A flat, greasy patch ringed by positive charge sets two demands on a binder at once: it must bury hydrophobic surface, and it must answer the lysines around it. That is the problem posed by this site on the target, the iron ABC transporter substrate-binding protein from Calothrix. A helix offers valine, tryptophan and two methionines, with lysines close by. Beside it, a loop rich in glycine and cysteine has little side chain to grip, so its backbone becomes a natural partner for hydrogen bonds.

The target sequence: MGNINFVKENKEVIAANGGNLRLLAMQNGIDIYKVWGKMMNCGGYGQCGTCIVEVTEGIENLSPRTDAENKILKKKPDNYRLACQTLVHGAVSVITKP

The binder is an antibody Fv. H: marks its heavy chain, L: its light chain, and numbering runs sequentially along each chain.

The starting binder: VH: EVQLVESGGGLVQPGGSLRLSCAASGFTSDYDMDSWVRQAPGKGLEWVASILLYDGDTDYADSVKGRFTISADTSKNTAYLQMNSLRAEDTAVYYCARVQKNVRGLSLWGQGTLVTVSS VL: DIQMTQSPSSLSASVGDRVTITCRASQDIYSRLAWYQQKPGKAPKLLIYSASTLHSGVPSRFSGSGSGTDFTLTISSLQPEDFATYYCQQHFGDDVTFGQGTKVEIK

In the starting model, H:Met33 and H:Leu52 pack on target Val35 and Met39, and H:Asp55 and H:Asp57 form salt bridges with target Lys38. From the light chain, L:Asp94 pairs with target Lys34 and L:Asp28 with target Lys71, while L:Phe92 lies against the glycine-cysteine loop. Everything here is computed, structures and outcomes alike: a model's view of the interface decides each ranking, and no assay has tested it.

The first candidate carries two heavy-chain edits, H:Ser35Trp in CDR-H1 and H:Asp55Trp in CDR-H2. It ranks worse than the starting design, which remains the incumbent. H:Ser35 only grazes target Trp36, whereas H:Asp55 holds a salt bridge with target Lys38. Neither new tryptophan settles into a reliable modelled position. Tryptophan has no negative charge to offer a lysine, which may be part of the cost, though the two edits cannot be separated.

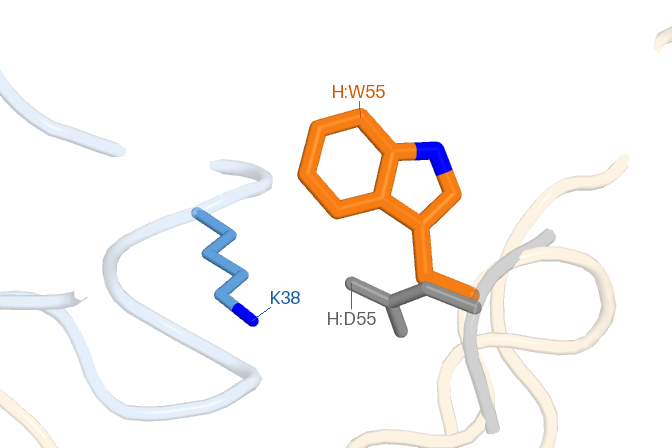
H:Asp55Trp laid onto the earlier pose, with the old side chain gray, the new one orange and target Lys38 blue. These views use one predicted model apiece and draw its polar contacts as dashes; only those that persist from model to model count as bonds in the text.

Another candidate pairs H:Met33Ala in CDR-H1 with H:Ser50Arg in CDR-H2. The modelled interface deteriorates, and the incumbent stays. H:Met33 packs on target Val35, Trp36 and Met39, and H:Ser50 hydrogen-bonds to target Trp36. The replacements have no dependable pose, so their own contacts cannot be read. Alanine is much smaller than methionine and probably fills less of the greasy patch; what the arginine contributes remains unclear.

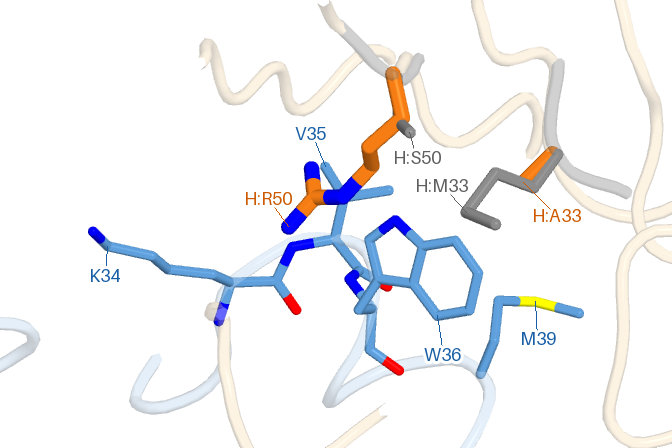
H:Met33Ala and H:Ser50Arg laid onto the earlier pose, near target Lys34, Val35, Trp36 and Met39.

Now take H:Arg104Lys in CDR-H3 together with L:Val96Pro in CDR-L3. This candidate ranks better and becomes the incumbent, so both edits are carried forward. H:Arg104 packs on target Met40 and hydrogen-bonds to its backbone; H:Lys104 keeps the packing but bonds to the backbone of target Met39. L:Pro96 still packs on target Trp36, as the valine did. Elsewhere, L:Arg32 moves its hydrogen bond from the backbone of target Met40 to that of Gln47, and the bond from H:Ser50 to target Trp36 disappears. These are mostly exchanges, and they don't show which edit helps.

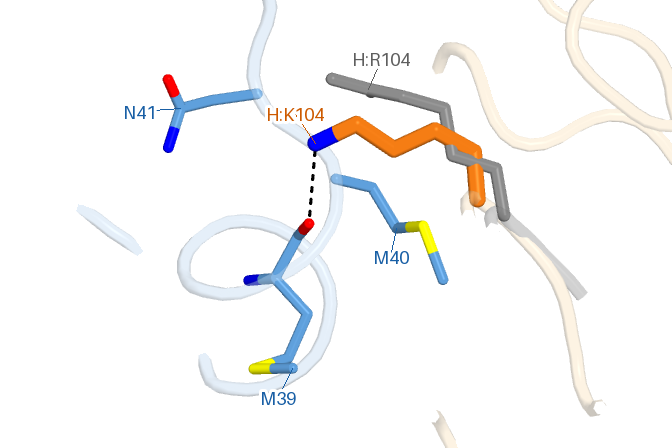
H:Arg104Lys beside target Met39, Met40 and Asn41.

The single edit H:Leu52Val sits in CDR-H2, over the helix. It is computed to be favorable, and the new incumbent keeps it. H:Leu52 packs on target Val35, Lys38 and Met39; H:Val52 retains the two hydrophobic neighbors and gives up Lys38. The likely lesson is one of size: a shorter aliphatic side chain can serve the greasy contacts without crowding the lysine.

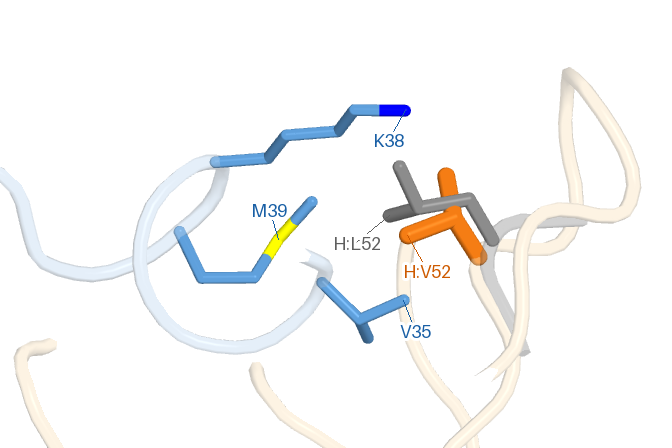
H:Leu52Val with target Val35, Lys38 and Met39.

Two edits in CDR-L3 come together in the following candidate, L:His91Leu and L:Gly93Asn. It outperforms the incumbent in silico by a large margin and takes its place with both edits. L:Leu91 packs on target Trp36 and Met40, just as the histidine did, but an aliphatic side chain is a more natural match for such neighbors than a polar ring. L:Asn93 packs on target Gly49, which the glycine only brushed. L:Arg32 now hydrogen-bonds to the backbones of target Met40 and Asn41. How the gain divides between the edits is unknown.

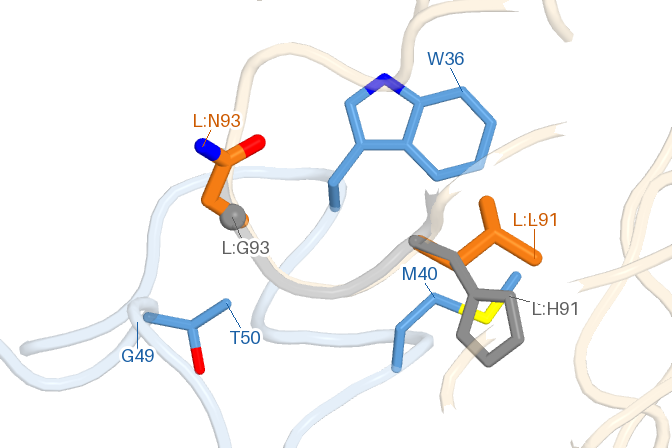
L:His91Leu and L:Gly93Asn near target Trp36, Met40, Gly49 and Thr50.

H:Val99Phe in CDR-H3 is tried alongside L:Leu91Ile in CDR-L3. The pair ranks worse, and the incumbent is kept. H:Phe99 adds target Trp36 to the valine's contacts with Met39 and Met40, while L:Ile91 touches the same residues as leucine. Yet H:Lys104 loses its hydrogen bond to the backbone of target Met39, and H:Leu106 loses its packing on Trp36. The larger aromatic ring may be displacing its neighbors, so an added contact need not be a net gain.

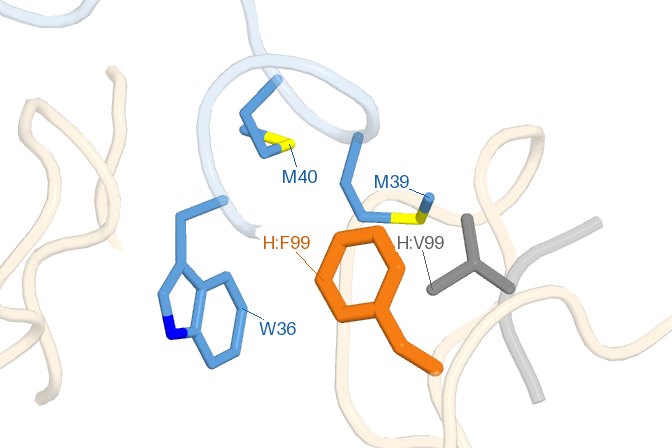
H:Val99Phe against target Trp36, Met39 and Met40.

The next candidate joins H:Val52Trp in CDR-H2 to L:Arg32Ile in CDR-L1. It underperforms in silico by a wide margin, leaving the incumbent in place. H:Trp52 packs on target Lys38 and Met39 but no longer on Val35. L:Arg32 has more to lose: hydrogen bonds to the backbones of target Met40 and Asn41, and packing on Cys42 and Cys48. L:Ile32 merely skims Gln47 and Cys48. An isoleucine side chain cannot form hydrogen bonds, which plausibly accounts for part of the fall.

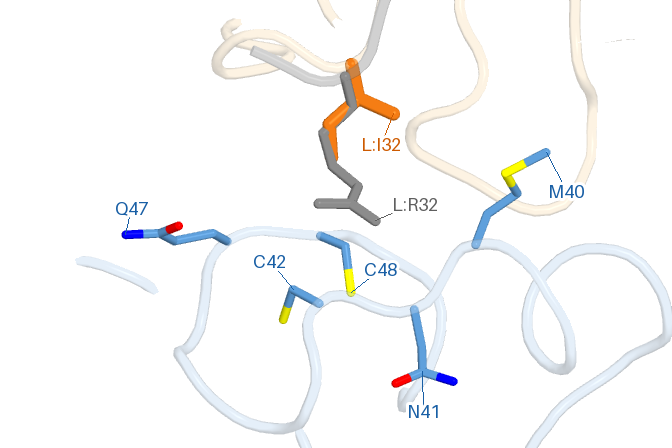
L:Arg32Ile near target Met40, Asn41, Cys42, Gln47 and Cys48.

L:Tyr30Leu in CDR-L1 and L:Asp94Asn in CDR-L3 form another pair. The modelled interface becomes far worse, so neither is adopted. L:Leu30 keeps its packing on target Gln47 but drops Ile72. L:Asn94 still packs on target Lys34, still hydrogen-bonds to the backbone of Gly37, and even gains Thr50. What it lacks is the negative charge of aspartate, a probable loss beside a lysine.

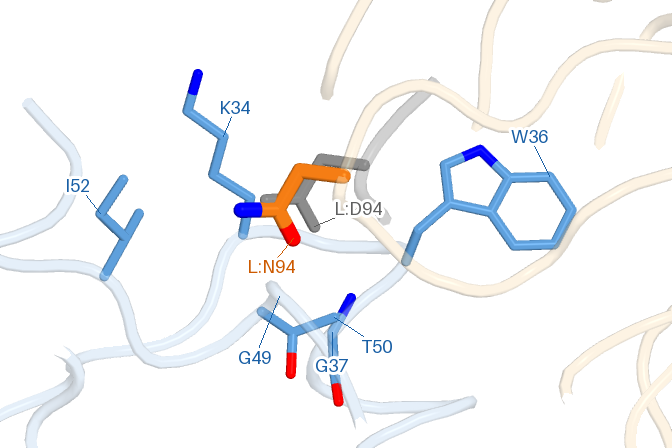
L:Asp94Asn with target Lys34, Trp36, Gly37, Gly49, Thr50 and Ile52.

With L:Tyr30Val, position 30 is tested alone. The edit is computed to be unfavorable, and the incumbent stands. Like leucine before it, valine packs on target Gln47 but not on Ile72. Losing the broad aromatic ring is a reasonable explanation for both results. The model also loses the salt bridge between H:Asp57 and target Lys97, a distant change that the edit does not readily explain.

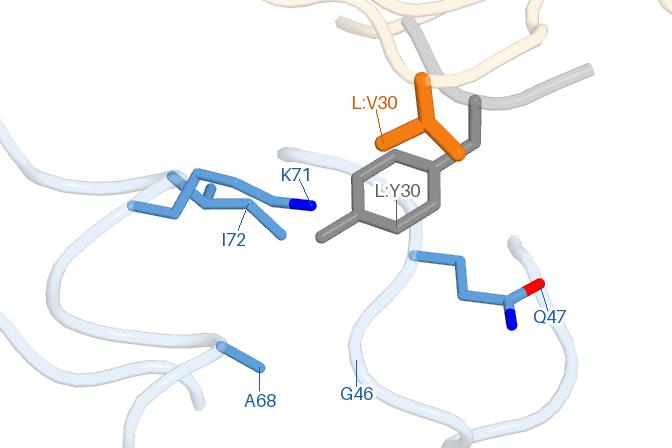
L:Tyr30Val near target Gly46, Gln47, Ala68, Lys71 and Ile72.

H:Asp55Gly in CDR-H2 and L:Asn93Glu in CDR-L3 are made together. This candidate ranks far worse than the incumbent, which is retained. H:Asp55 sits uncomfortably close to target Asp31, but it also forms a salt bridge with target Lys38; H:Gly55 makes no steady contact at all. L:Glu93 continues to pack on target Gly49. Losing the charge pair with Lys38 likely outweighs any relief from Asp31, although glutamate's share is not isolated.

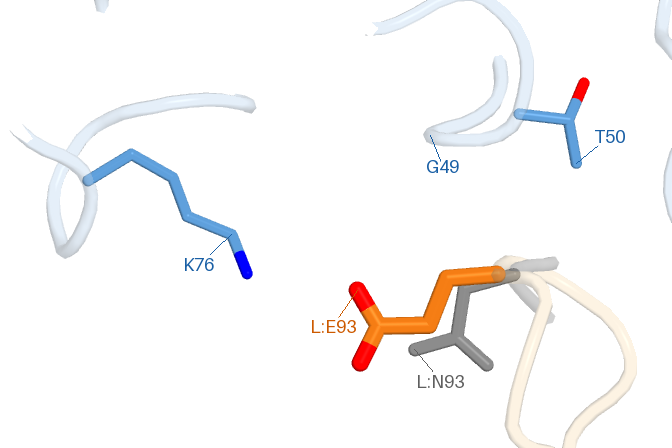
L:Asn93Glu beside target Gly49, Thr50 and Lys76.

In L:Asp28Glu and L:Phe92Val, one edit keeps its charge and the other shrinks an aromatic side chain. Together they rank worse, and the incumbent is unchanged. L:Glu28 packs on target Lys71 without the salt bridge that aspartate makes. L:Val92 holds on to target Cys48 and its own backbone hydrogen bond with Gly49, but its packing on Gln47, Gly49 and Ile72 is gone. Valine's smaller surface probably explains that narrower reach.

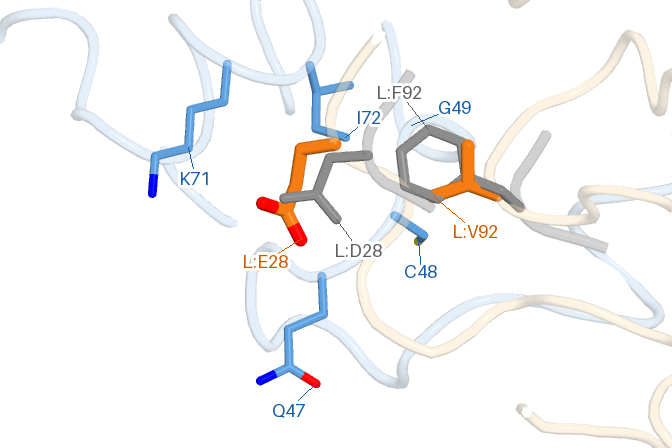
L:Phe92Val and L:Asp28Glu near target Gln47, Cys48, Gly49, Lys71 and Ile72.

H:Ser35Phe and L:Pro96Tyr place two aromatic rings near target Trp36. The predicted outcome is much worse, and both edits are dropped. H:Ser35 scarcely meets Trp36, whereas L:Pro96 packs on it. Neither ring finds a trustworthy modelled position. Their bulk may be hard to accommodate here, but the missing poses leave that open.

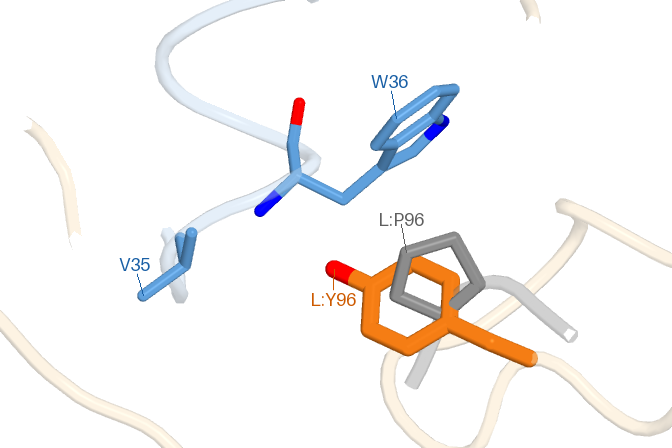
L:Pro96Tyr near target Val35 and Trp36.

H:Val52Leu and L:Asn93Gly return two positions to their starting residues. The candidate falls far behind in silico, and the incumbent keeps its valine and asparagine. H:Leu52 regains target Lys38 while still packing on Val35 and Met39; L:Gly93 has only marginal contact with Trp36, Gly49 and Thr50. Glycine has no side chain to pack on the loop, which may matter, and the longer leucine again brings no predicted advantage.

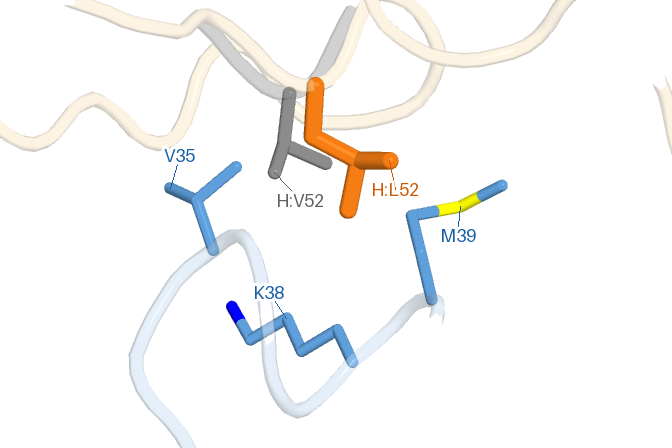
H:Val52Leu with target Val35, Lys38 and Met39.

L:Asn93Trp tests the CDR-L3 position on its own. It ranks far worse, so asparagine remains in the incumbent. L:Trp93 packs on target Gly49 and adds Ile52 and Lys76, while H:Ser50 regains its hydrogen bond to Trp36. The contacts therefore do not explain the drop. They do show that a longer contact list can accompany a poorer predicted interface.

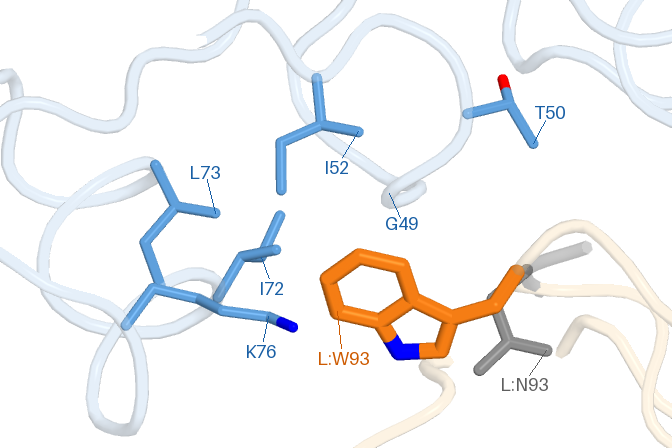
L:Asn93Trp near target Gly49, Thr50, Ile52, Ile72, Leu73 and Lys76.

In CDR-H3, H:Val99Ala accompanies H:Gly105Arg. The modelled interface deteriorates sharply, and the incumbent survives. H:Val99 packs on target Met39 and Met40, but H:Ala99 hardly reaches Met40. H:Arg105 makes as little of Met40 as the glycine did, so it gains nothing visible for its size and charge. Alanine's small side chain probably leaves the methionines less well covered.

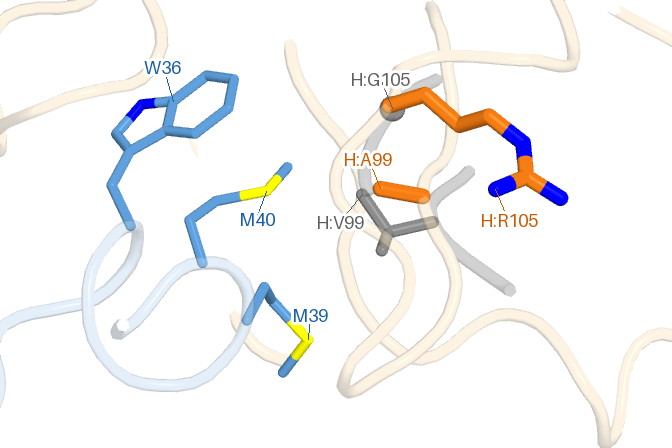
H:Val99Ala and H:Gly105Arg near target Trp36, Met39 and Met40.

H:Met33Val revisits CDR-H1 with a single edit. It is computed to be strongly unfavorable, and methionine stays in the incumbent. H:Val33 still packs on target Val35 and Met39 but loses Trp36. Around it, H:Val52 loses Met39 and H:Asp57 loses its packing on Val35. The shorter side chain probably cannot cover the patch as methionine does.

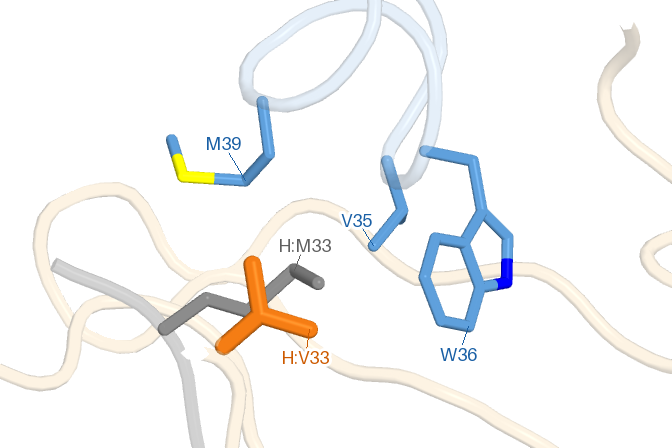
H:Met33Val with target Val35, Trp36 and Met39.

The overall best is the incumbent that carries H:Arg104Lys, L:Val96Pro, H:Leu52Val, L:His91Leu and L:Gly93Asn. It ranks far better than the starting design, and its modelled interface is confident.

The final binder: VH: EVQLVESGGGLVQPGGSLRLSCAASGFTSDYDMDSWVRQAPGKGLEWVASIVLYDGDTDYADSVKGRFTISADTSKNTAYLQMNSLRAEDTAVYYCARVQKNVKGLSLWGQGTLVTVSS VL: DIQMTQSPSSLSASVGDRVTITCRASQDIYSRLAWYQQKPGKAPKLLIYSASTLHSGVPSRFSGSGSGTDFTLTISSLQPEDFATYYCQQLFNDDPTFGQGTKVEIK

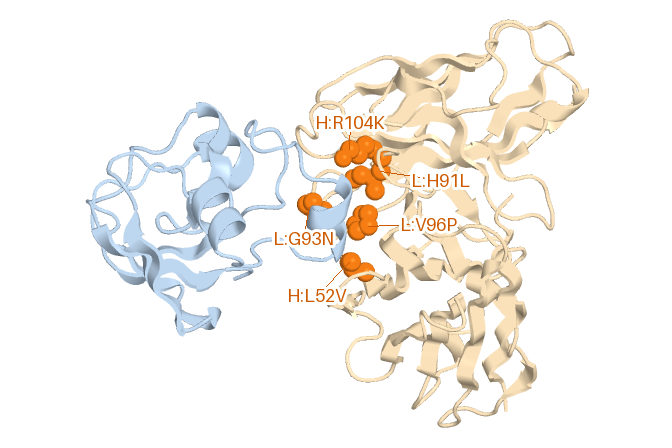
The whole final complex, target pale blue and binder pale orange, with side chains that differ from the start shown as orange spheres.

What does this target want from a binder? Over target Val35, Trp36 and Met39, the predictions favor methionine at H:33 and a compact valine at H:52. Valine at H:99 suits the two methionines, while L:91 and L:96 meet Trp36 best with leucine and proline, though those preferences rest on paired edits. Around this patch, they favor keeping aspartate at H:55 for target Lys38, at L:94 for Lys34 and at L:28 for Lys71, with the same caution about pairs.

Along the glycine-cysteine loop, tyrosine at L:30 has clear support from a single edit. Phenylalanine at L:92 and arginine at L:32, with its hydrogen bonds to the target backbone, also look valuable, but neither is tested alone. At L:93 asparagine is preferred: tryptophan fails by itself, and glycine and glutamate fail in company. Avoid trimming the side chains that cover the patch, removing negative charge beside its lysines, or adding bulk merely to collect contacts.